# Tuning an antibody Fv against a bacterial HNH endonuclease

The target is a bacterial HNH endonuclease: MARPYIPVEVERRVRSTAKNRCGYCLSPQHLVMARLEIDHIKPVSKGGSSEEINLWLACPLCNGYKSDKTTATDPDTGETVELFNPRTQVWSEHFYWTQDGLRIVGKTPTGRATVIALHLSNDPDALEVRSYWVLAGWHPPED

The starting Fv, numbered sequentially along each chain: VH: DVQLQESGPSLVKPSQTLSLTCSVTGDSSPGDYWSWIRKFPGNRLEYMGFVTYGGDTNYNPSLKSRISITRDTSKNQYYLDLNSVTTEDTATYYCANLQRGYWGQGTLVTVSA VL: DIVLTQSPATLSVTPGNSVSLSCRASQSVSLFLHWYQQKSHESPRLLIKYAITRMSGIPSRFSGSGSGTDFTLSINSVETEDFGMYFCQQMLGDDVTFGGGTKLEIK

Predicted structure:
Amino acid sequence: MARPYIPVEVERRVRSTAKNRCGYCLSPQHLVMARLEIDHIKPVSKGGSSEEINLWLACPLCNGYKSDKTTATDPDTGETVELFNPRTQVWSEHFYWTQDGLRIVGKTPTGRATVIALHLSNDPDALEVRSYWVLAGWHPPED
Amino acid sequence: DVQLQESGPSLVKPSQTLSLTCSVTGDSSPGDYWSWIRKFPGNRLEYMGFVTYGGDTNYNPSLKSRISITRDTSKNQYYLDLNSVTTEDTATYYCANLQRGYWGQGTLVTVSA
Amino acid sequence: DIVLTQSPATLSVTPGNSVSLSCRASQSVSLFLHWYQQKSHESPRLLIKYAITRMSGIPSRFSGSGSGTDFTLSINSVETEDFGMYFCQQMLGDDVTFGGGTKLEIK
């Protein structure tokens, strides 16, 4: 399908509302060489709109792993649940960082399913990059 | 800076619950981890677990059946409960923020009949 | 569990001489290894974090090196206030462990 148009003003608002961080891994734009992408929370391929309510910010890595998924399996319960929605849900209610700042831990069915589905804690390049952010005192985020 | 102070009983009877409080003052943040560590006679240190401001916990697997770490965010206090103690739980107990290197002064707890 | 083995258990040194304390991890902890000093009746004092980063206020005679599984704390020209216990600690993930310690004592 052709990519739907998103007005510049909507994109600017989405980036500002997301505080220029990936909605899933919280990587900030100023530490990521690739531009963070406007992500359809419900993908267009599954009937998601391009209205602002269905948009958020994601880094290319998280967006790539998410692909067109809307659900994933919680490894603890075996249930299929909705992925974390960064526009409507609170990150700290579903995740926390390990003490070393390298891994994201899911603490709800949605959090655990999202960690697995988006590879938030097992991509070796992401872990290595976060380790240098930690050493520099830039990571993890305090809120 | 952050200051930590442990408080609680210095003597606990076997089979009872050891309960300690860590009072935190100063520039703490919601992202901080508040850990409990104990030092046995003979200078062996053992990590017990942490709690975050949001109530997230992680426990040393060797203690997981007996330990609970909780918090009261309105008082900026963090609590250790260790159930079913024996004389082998006699130690100096510290609360700490391991990421920032802040430790309380420690409190000696003796488990004795 | 990641086991940290410190050697030697006791190190006797004359003030003014230099020493090295070893910490070996049973598996890689990358750079997530920290060094503490603990004197009698005091709380542990963080000296070095992330293997090499000296904490503010720690004298420059203390330095750390290593990564992965083999780590060293070096003290150049030991002073009388340096005697006490030294511990390594790893914090990779939420699996925190401490070494058994090295006692630094006057020869």

All structures and binding outcomes here are computed, not measured.

## 1. Light-chain L31F

With light-chain L31F, predicted binding is stronger than for the starting design. The CDR-L1 leucine touches only target L135, while phenylalanine also reaches S131 and Y132. The broader ring probably helps by covering more of this helix, and the mutant becomes the best design so far.

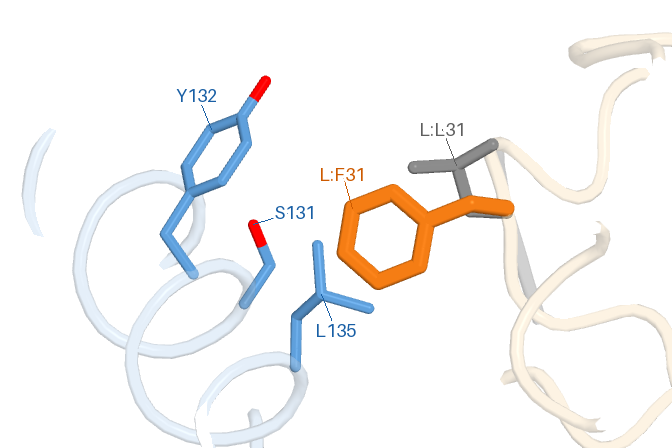
Light-chain L31F beside target S131, Y132 and L135, with the old side chain gray, the new one orange and target residues blue. Here and below, any dashes link polar atoms that lie close in one sampled model; the text follows the consensus of the predictions, so the two can differ.

## 2. Light-chain F32N and G93R

Combining light-chain F32N and G93R ranks far lower, and neither change is kept. Before the changes, F32 in CDR-L1 lies against target D100, L102, S131 and V134, and the backbone of G93 in CDR-L3 hydrogen bonds to D100. The mutant has no reliable pose, so its contacts can't be read. Losing a ring that spans a target loop and helix could be costly, as could crowding the glycine site.

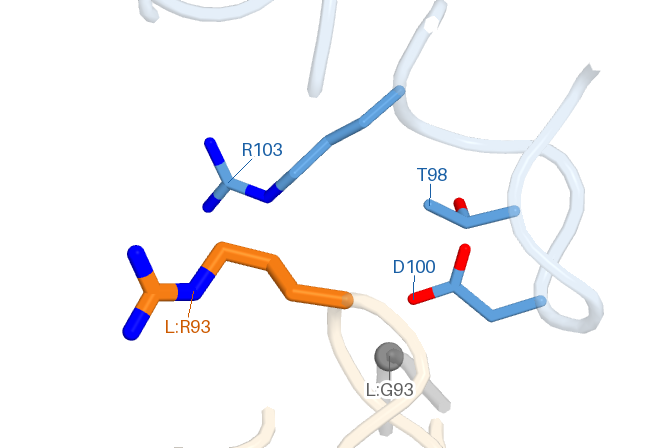
Light-chain G93R with target T98, D100 and R103.

## 3. Heavy-chain G54R and light-chain F31A

Computed binding goes up with heavy-chain G54R plus light-chain F31A. In CDR-H2, arginine reaches target S92, where glycine made no consistent contact. The light-chain alanine gives up target S131 and Y132 but still touches L135. A large side chain at light-chain 31 is therefore dispensable in this pairing, though neither change can be credited alone. Both carry forward.

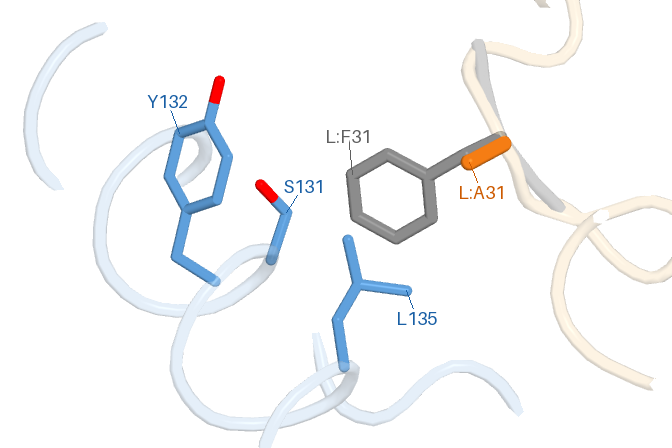
Light-chain F31A with target S131, Y132 and L135.

## 4. Heavy-chain R54N and L98P

Heavy-chain R54N with L98P leaves predicted binding about the same. The shorter asparagine only grazes target S92 and K107, and proline in CDR-H3 loses the leucine's faint contact with target Q99. Meanwhile, heavy-chain F50 picks up target Y96. Either the lost contacts matter little or the gain offsets them. The best design so far keeps R54 and L98.

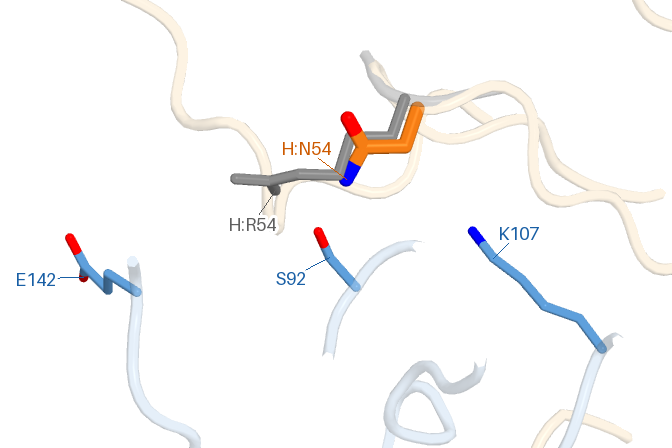
Heavy-chain R54N with target S92, K107 and E142.

## 5. Heavy-chain S35N and light-chain D94N

The pair heavy-chain S35N and light-chain D94N is predicted to stabilize the complex, and both changes stay. The CDR-H1 serine barely reaches target Q99, whereas the longer asparagine hydrogen bonds to it. In CDR-L3, N94 retains the aspartate's contact with target T98 and its bond to the Q99 backbone, and adds a hydrogen bond to Y96.

Light-chain G93 now pairs backbone to backbone with target Q99 and D100, and heavy-chain R54 bonds to the backbone of target D143. Heavy-chain Y47 and Q99 lose their bonds to target Q99. Neutral amides, which both donate and accept hydrogen bonds, seem to suit this polar loop and its neighboring strand.

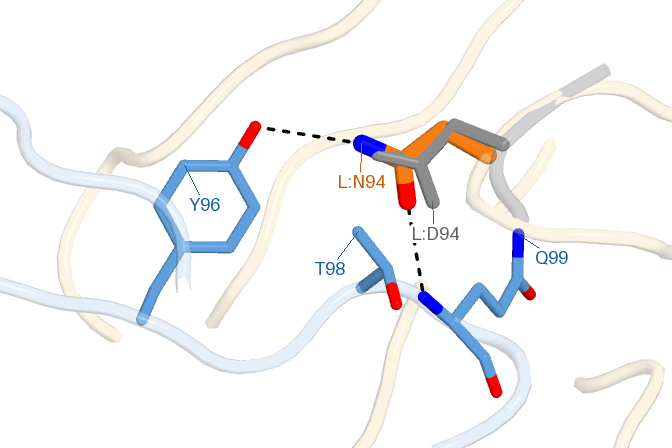
Light-chain D94N with target Y96, T98 and Q99.

## 6. Light-chain F32D, Y50S and G93Q

Predicted binding is much weaker with light-chain F32D, Y50S and G93Q, so all are dropped. Aspartate replaces the ring's broad contact with a negative charge near target D100. Serine in CDR-L2 no longer reaches target V134 and L135, which the tyrosine covered. Glutamine touches target R103 but loses the glycine's backbone bonds. Charge repulsion, exposed hydrophobic surface and lost backbone pairing could all contribute.

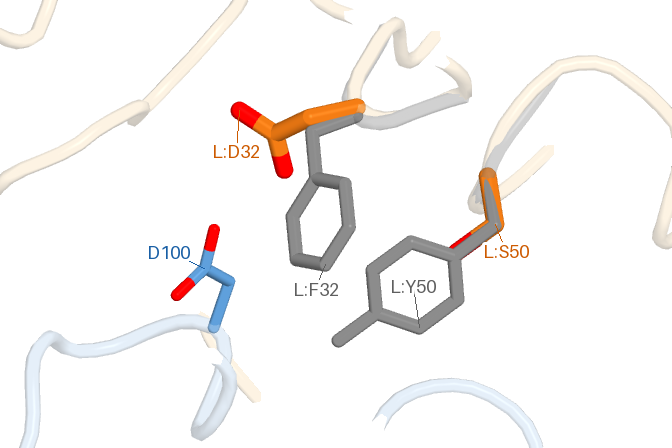
Light-chain F32D and Y50S with target D100, the old binder laid onto the new pose.

## 7. Heavy-chain F50V and light-chain L92Y

This mutant carries heavy-chain F50V and light-chain L92Y, and it ranks lower. Valine in CDR-H2 only brushes target Q99, which the phenylalanine rested against. Tyrosine in CDR-L3 meets target L102, where leucine had just a faint contact with D100. Despite small gains elsewhere, light-chain G93 loses its backbone pairing and heavy-chain R54 its bond to target D143. A poorer fit around the Q99 loop may be the cost, and neither change is kept.

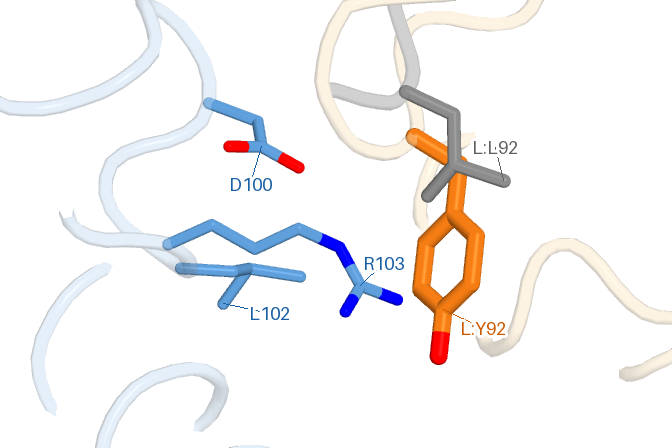
Light-chain L92Y with target D100, L102 and R103.

## 8. Heavy-chain Y33L and light-chain L92M

Together, heavy-chain Y33L and light-chain L92M are computed to be unfavorable and are set aside. Leucine in CDR-H1 still touches target Q99 but lacks the tyrosine's ring and its hydrogen bond to the W97 backbone. Methionine stays as marginal at target D100 as leucine was. Heavy-chain R54 also loses target D143 while gaining E93. Position 33 is the likelier culprit, though this mutant can't distinguish the value of the ring from that of the hydroxyl.

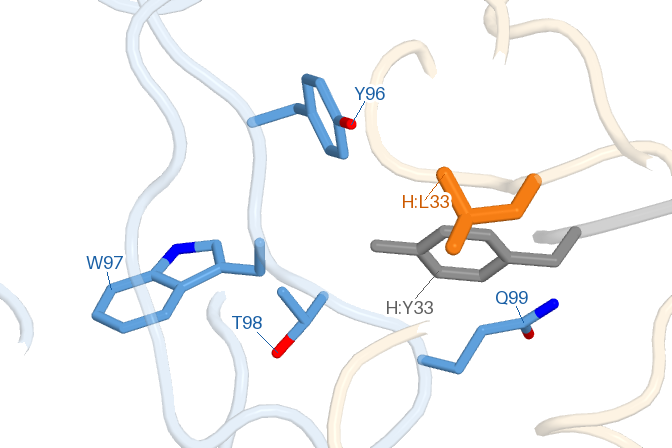
Heavy-chain Y33L with target Y96, W97, T98 and Q99.

## 9. Heavy-chain R54F and light-chain Y50W

Computed binding goes down with heavy-chain R54F and light-chain Y50W. Phenylalanine keeps the contact with target S92 but has no donor for the D143 backbone. Tryptophan covers the same target V134 and L135 as tyrosine, so its bulk brings no new partner. The lost hydrogen bond is one possible cause, and the best design so far stands.

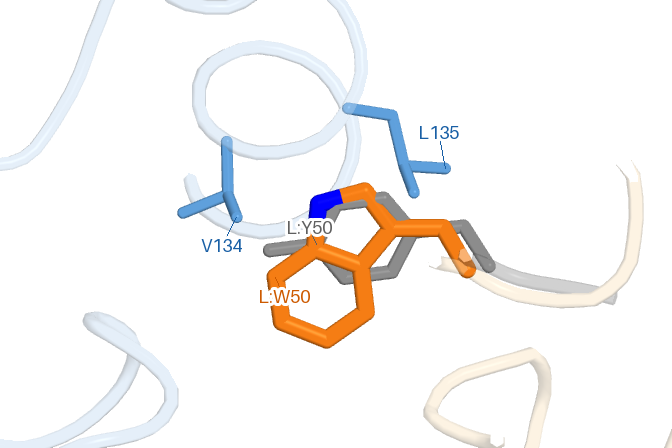
Light-chain Y50W with target V134 and L135.

## 10. Heavy-chain D56Y and L98I, light-chain F32Y

Heavy-chain D56Y and L98I, combined with light-chain F32Y, rank much lower and go no further. In CDR-H2, Y56 still touches target Y96 and hydrogen bonds to K107 and the S92 backbone, but the aspartate's salt bridge to K107 is gone. I98 sits more closely against target Q99, and heavy-chain R54 trades its backbone bond to target D143 for a salt bridge.

Light-chain Y32 keeps target D100 and L102 but loses S131 and V134, and light-chain Y50 also loses V134. The added hydroxyl may fit poorly against the helix, although the missing K107 salt bridge could matter as much.

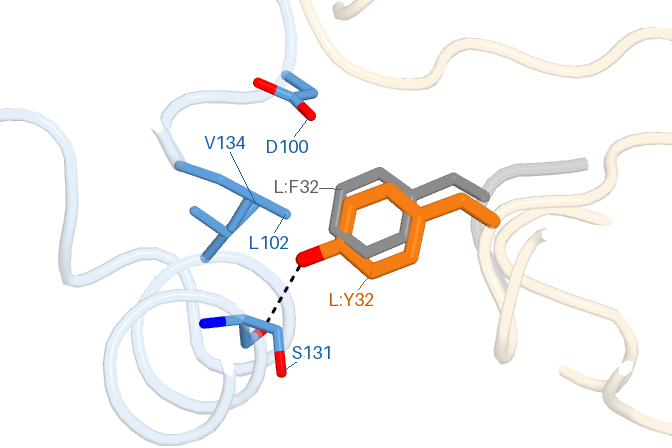
Light-chain F32Y with target D100, L102, S131 and V134.

## 11. Heavy-chain Y33W and N35T, light-chain F32H

The combination of heavy-chain Y33W and N35T with light-chain F32H is predicted to destabilize the complex. Tryptophan keeps the bond to the target W97 backbone and spreads over W97, T98, Q99 and P140, while threonine still bonds to Q99. The smaller, more polar histidine holds only target L102, losing D100, S131 and V134, and heavy-chain R54 loses its D143 bond. These losses plausibly outweigh the tryptophan's extra contact. None of the changes is retained.

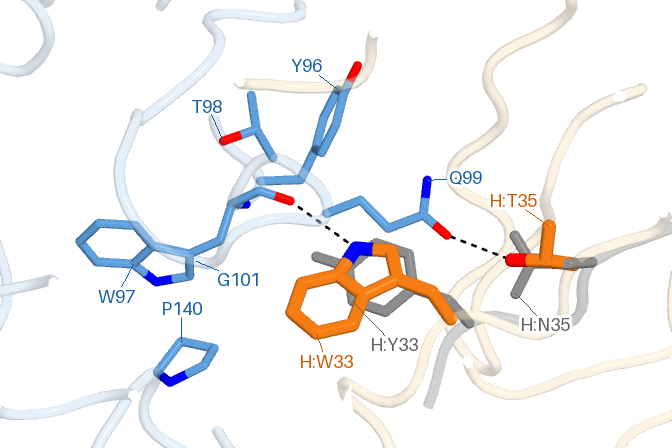
Heavy-chain Y33W and N35T with target Y96, W97, T98, Q99, G101 and P140.

## 12. Heavy-chain S29K and light-chain G93F

With heavy-chain S29K and light-chain G93F, predicted binding is weaker, so both are discarded. Lysine in CDR-H1 forms a salt bridge to target E142, where serine had no stable partner. Phenylalanine preserves the glycine's backbone bonds and adds contact with target T98, D100, L102 and R103. Only the bond from heavy-chain R54 to target D143 disappears, so the contacts don't readily explain the result.

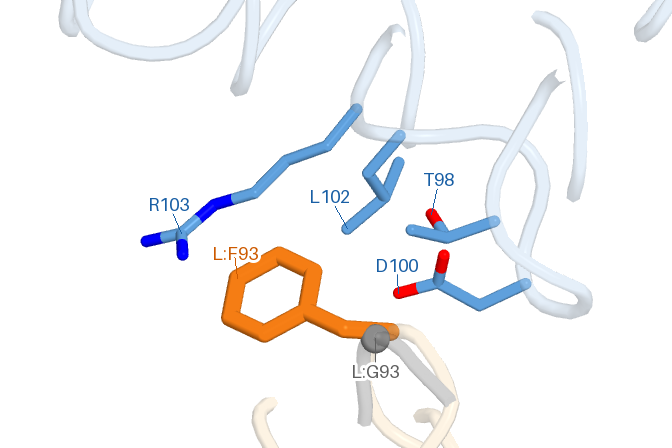
Light-chain G93F with target T98, D100, L102 and R103.

## 13. Heavy-chain Y33F, light-chain M91T and L92E

Heavy-chain Y33F with light-chain M91T and L92E is computed to be favorable, giving a new best design so far. F33 gives up the bond to the target W97 backbone but lies against Y96, T98 and Q99, so the hydroxyl is dispensable here. In CDR-L3, T91 touches target D100 as well as the methionine's partner, Q99, while heavy-chain F50 loses its Q99 contact.

E92 replaces a marginal leucine and forms a salt bridge with target R103, despite sitting near the like-charged D100. Closer packing and the new charge pair may both help.

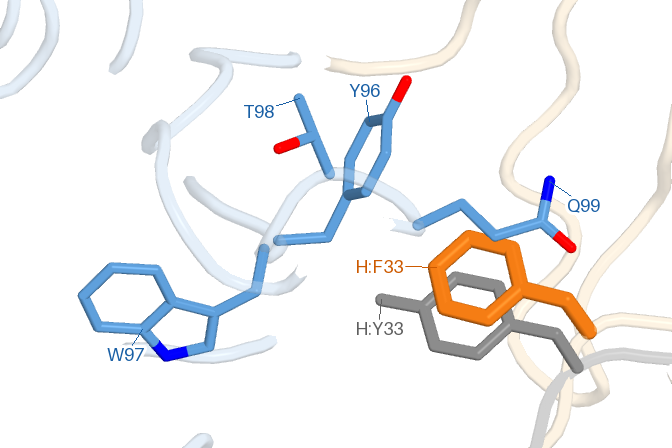
Heavy-chain Y33F with target Y96, W97, T98 and Q99.

## 14. Heavy-chain F33H, light-chain Y50W and T91N

Heavy-chain F33H plus light-chain Y50W and T91N sends computed binding sharply down, and the set is dropped. Histidine restores the bond to the target W97 backbone but loses Y96 and T98. W50 again reaches only target V134 and L135. N91 barely meets target Q99 and D100, and light-chain F32 loses D100. Snug packing around this loop appears to be worth more than the recovered hydrogen bond.

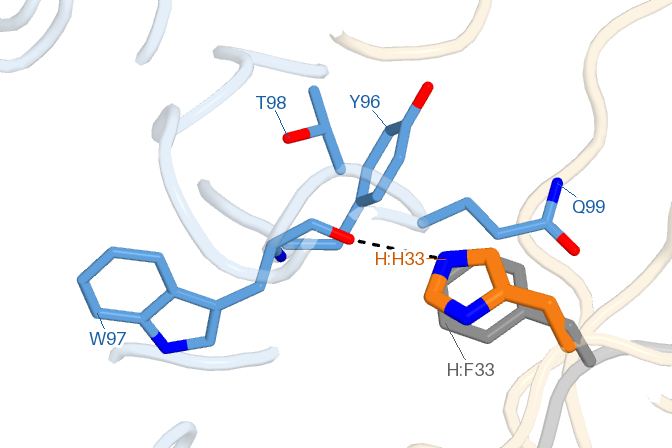
Heavy-chain F33H with target Y96, W97, T98 and Q99.

## 15. Light-chain F32L and N94V

Light-chain F32L and N94V rank far below the best design so far and are not kept. Phenylalanine spans target D100, L102, S131, V134 and L135, while leucine holds only L102, which suggests that hydrophobicity alone isn't enough. Valine can't make the asparagine's side-chain hydrogen bonds and only skims target Y96, T98 and V105. Light-chain T91 also loses its contacts and G93 its pairing with target Q99, as if CDR-L3 had loosened.

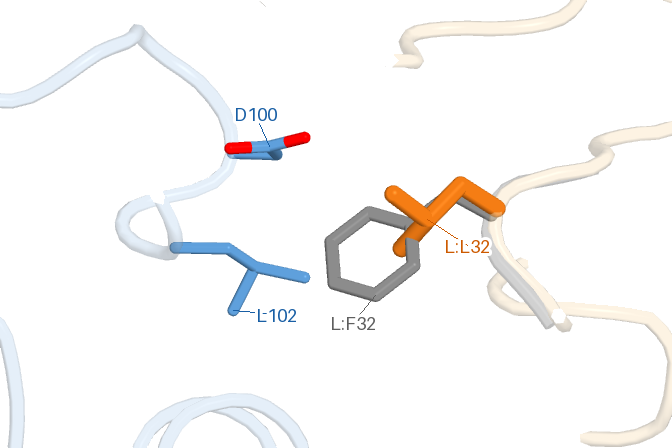
Light-chain F32L with target D100 and L102, the old binder laid onto the new pose.

## 16. Heavy-chain N35Y and D56F

Heavy-chain N35Y and D56F are computed to be strongly unfavorable, and both are left behind. They replace the asparagine that bonds to target Q99 and the aspartate that touches Y96 and pairs with K107. No trustworthy pose emerges, so new contacts are unknown. Tyrosine may be too large for position 35, and phenylalanine offers the lysine no countercharge.

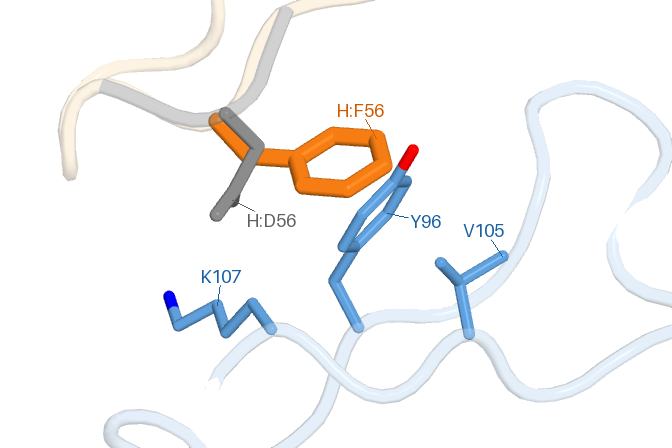
Heavy-chain D56F with target Y96, V105 and K107, the mutant laid onto the earlier design's pose.

## 17. Heavy-chain G31N and Y53G

Heavy-chain G31N with Y53G ranks higher, and both changes are kept. Asparagine in CDR-H1 lightly touches target E142 and D143, where glycine had no regular partner. Position 53 in CDR-H2 makes no lasting contact as either tyrosine or glycine. So little changes that the contacts leave the gain unexplained.

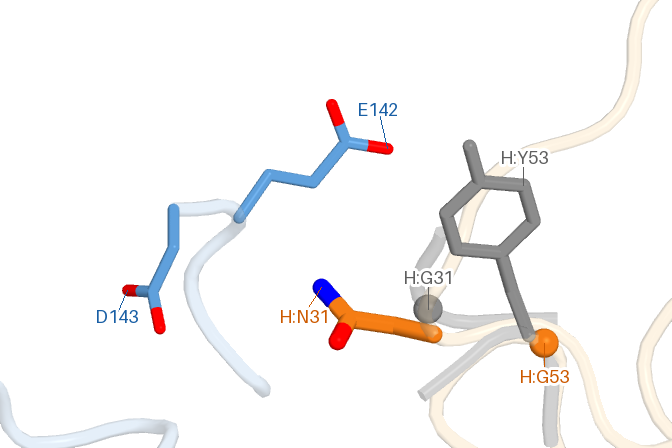
Heavy-chain G31N and Y53G with target E142 and D143.

## The final design and what the predictions favor

Mutant 17 is the best overall, with a confidently modeled interface and much stronger predicted binding than the start. It carries heavy-chain G31N, Y33F, S35N, Y53G and G54R, and light-chain L31A, M91T, L92E and D94N.

Its sequence is: VH: DVQLQESGPSLVKPSQTLSLTCSVTGDSSPNDFWNWIRKFPGNRLEYMGFVTGRGDTNYNPSLKSRISITRDTSKNQYYLDLNSVTTEDTATYYCANLQRGYWGQGTLVTVSA VL: DIVLTQSPATLSVTPGNSVSLSCRASQSVSAFLHWYQQKSHESPRLLIKYAITRMSGIPSRFSGSGSGTDFTLSINSVETEDFGMYFCQQTEGNDVTFGGGTKLEIK

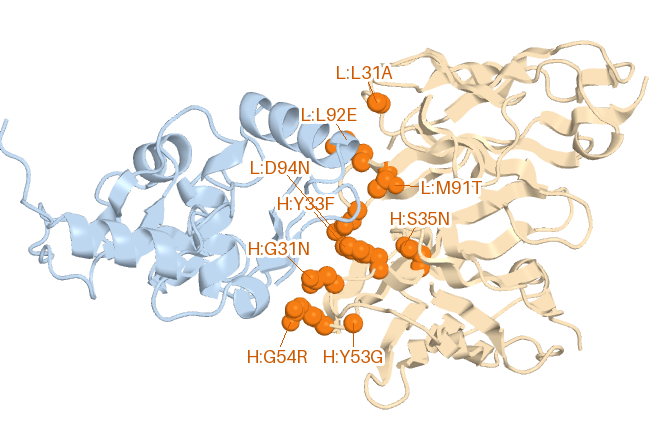
The whole final complex, with the target pale blue, the binder pale orange and side chains that differ from the start as orange spheres.

The predictions favor a close fit around target Y96 through R103, centered on Q99. That means a phenyl ring at heavy-chain 33, compact hydrogen-bonding amides at heavy-chain 35 and light-chain 94, threonine at light-chain 91, and glycine at light-chain 93 for backbone pairing. Acidic side chains at heavy-chain 56 and light-chain 92 complement target K107 and R103, while heavy-chain F50 and R54 rest against target Y96 and S92.

On the helix bearing target V134 and L135, the favored residues are light-chain Y50 and especially F32, which also reaches across to target L102. Light-chain 31 can be small.

Most changes came in groups, so individual roles remain inferences. Still, every mutant replacing light-chain F32, G93 or Y50, or heavy-chain D56, ranks lower. The predictions argue against disturbing those positions, placing a negative charge at light-chain 32 beside target D100, or adding bulk merely to make more contact.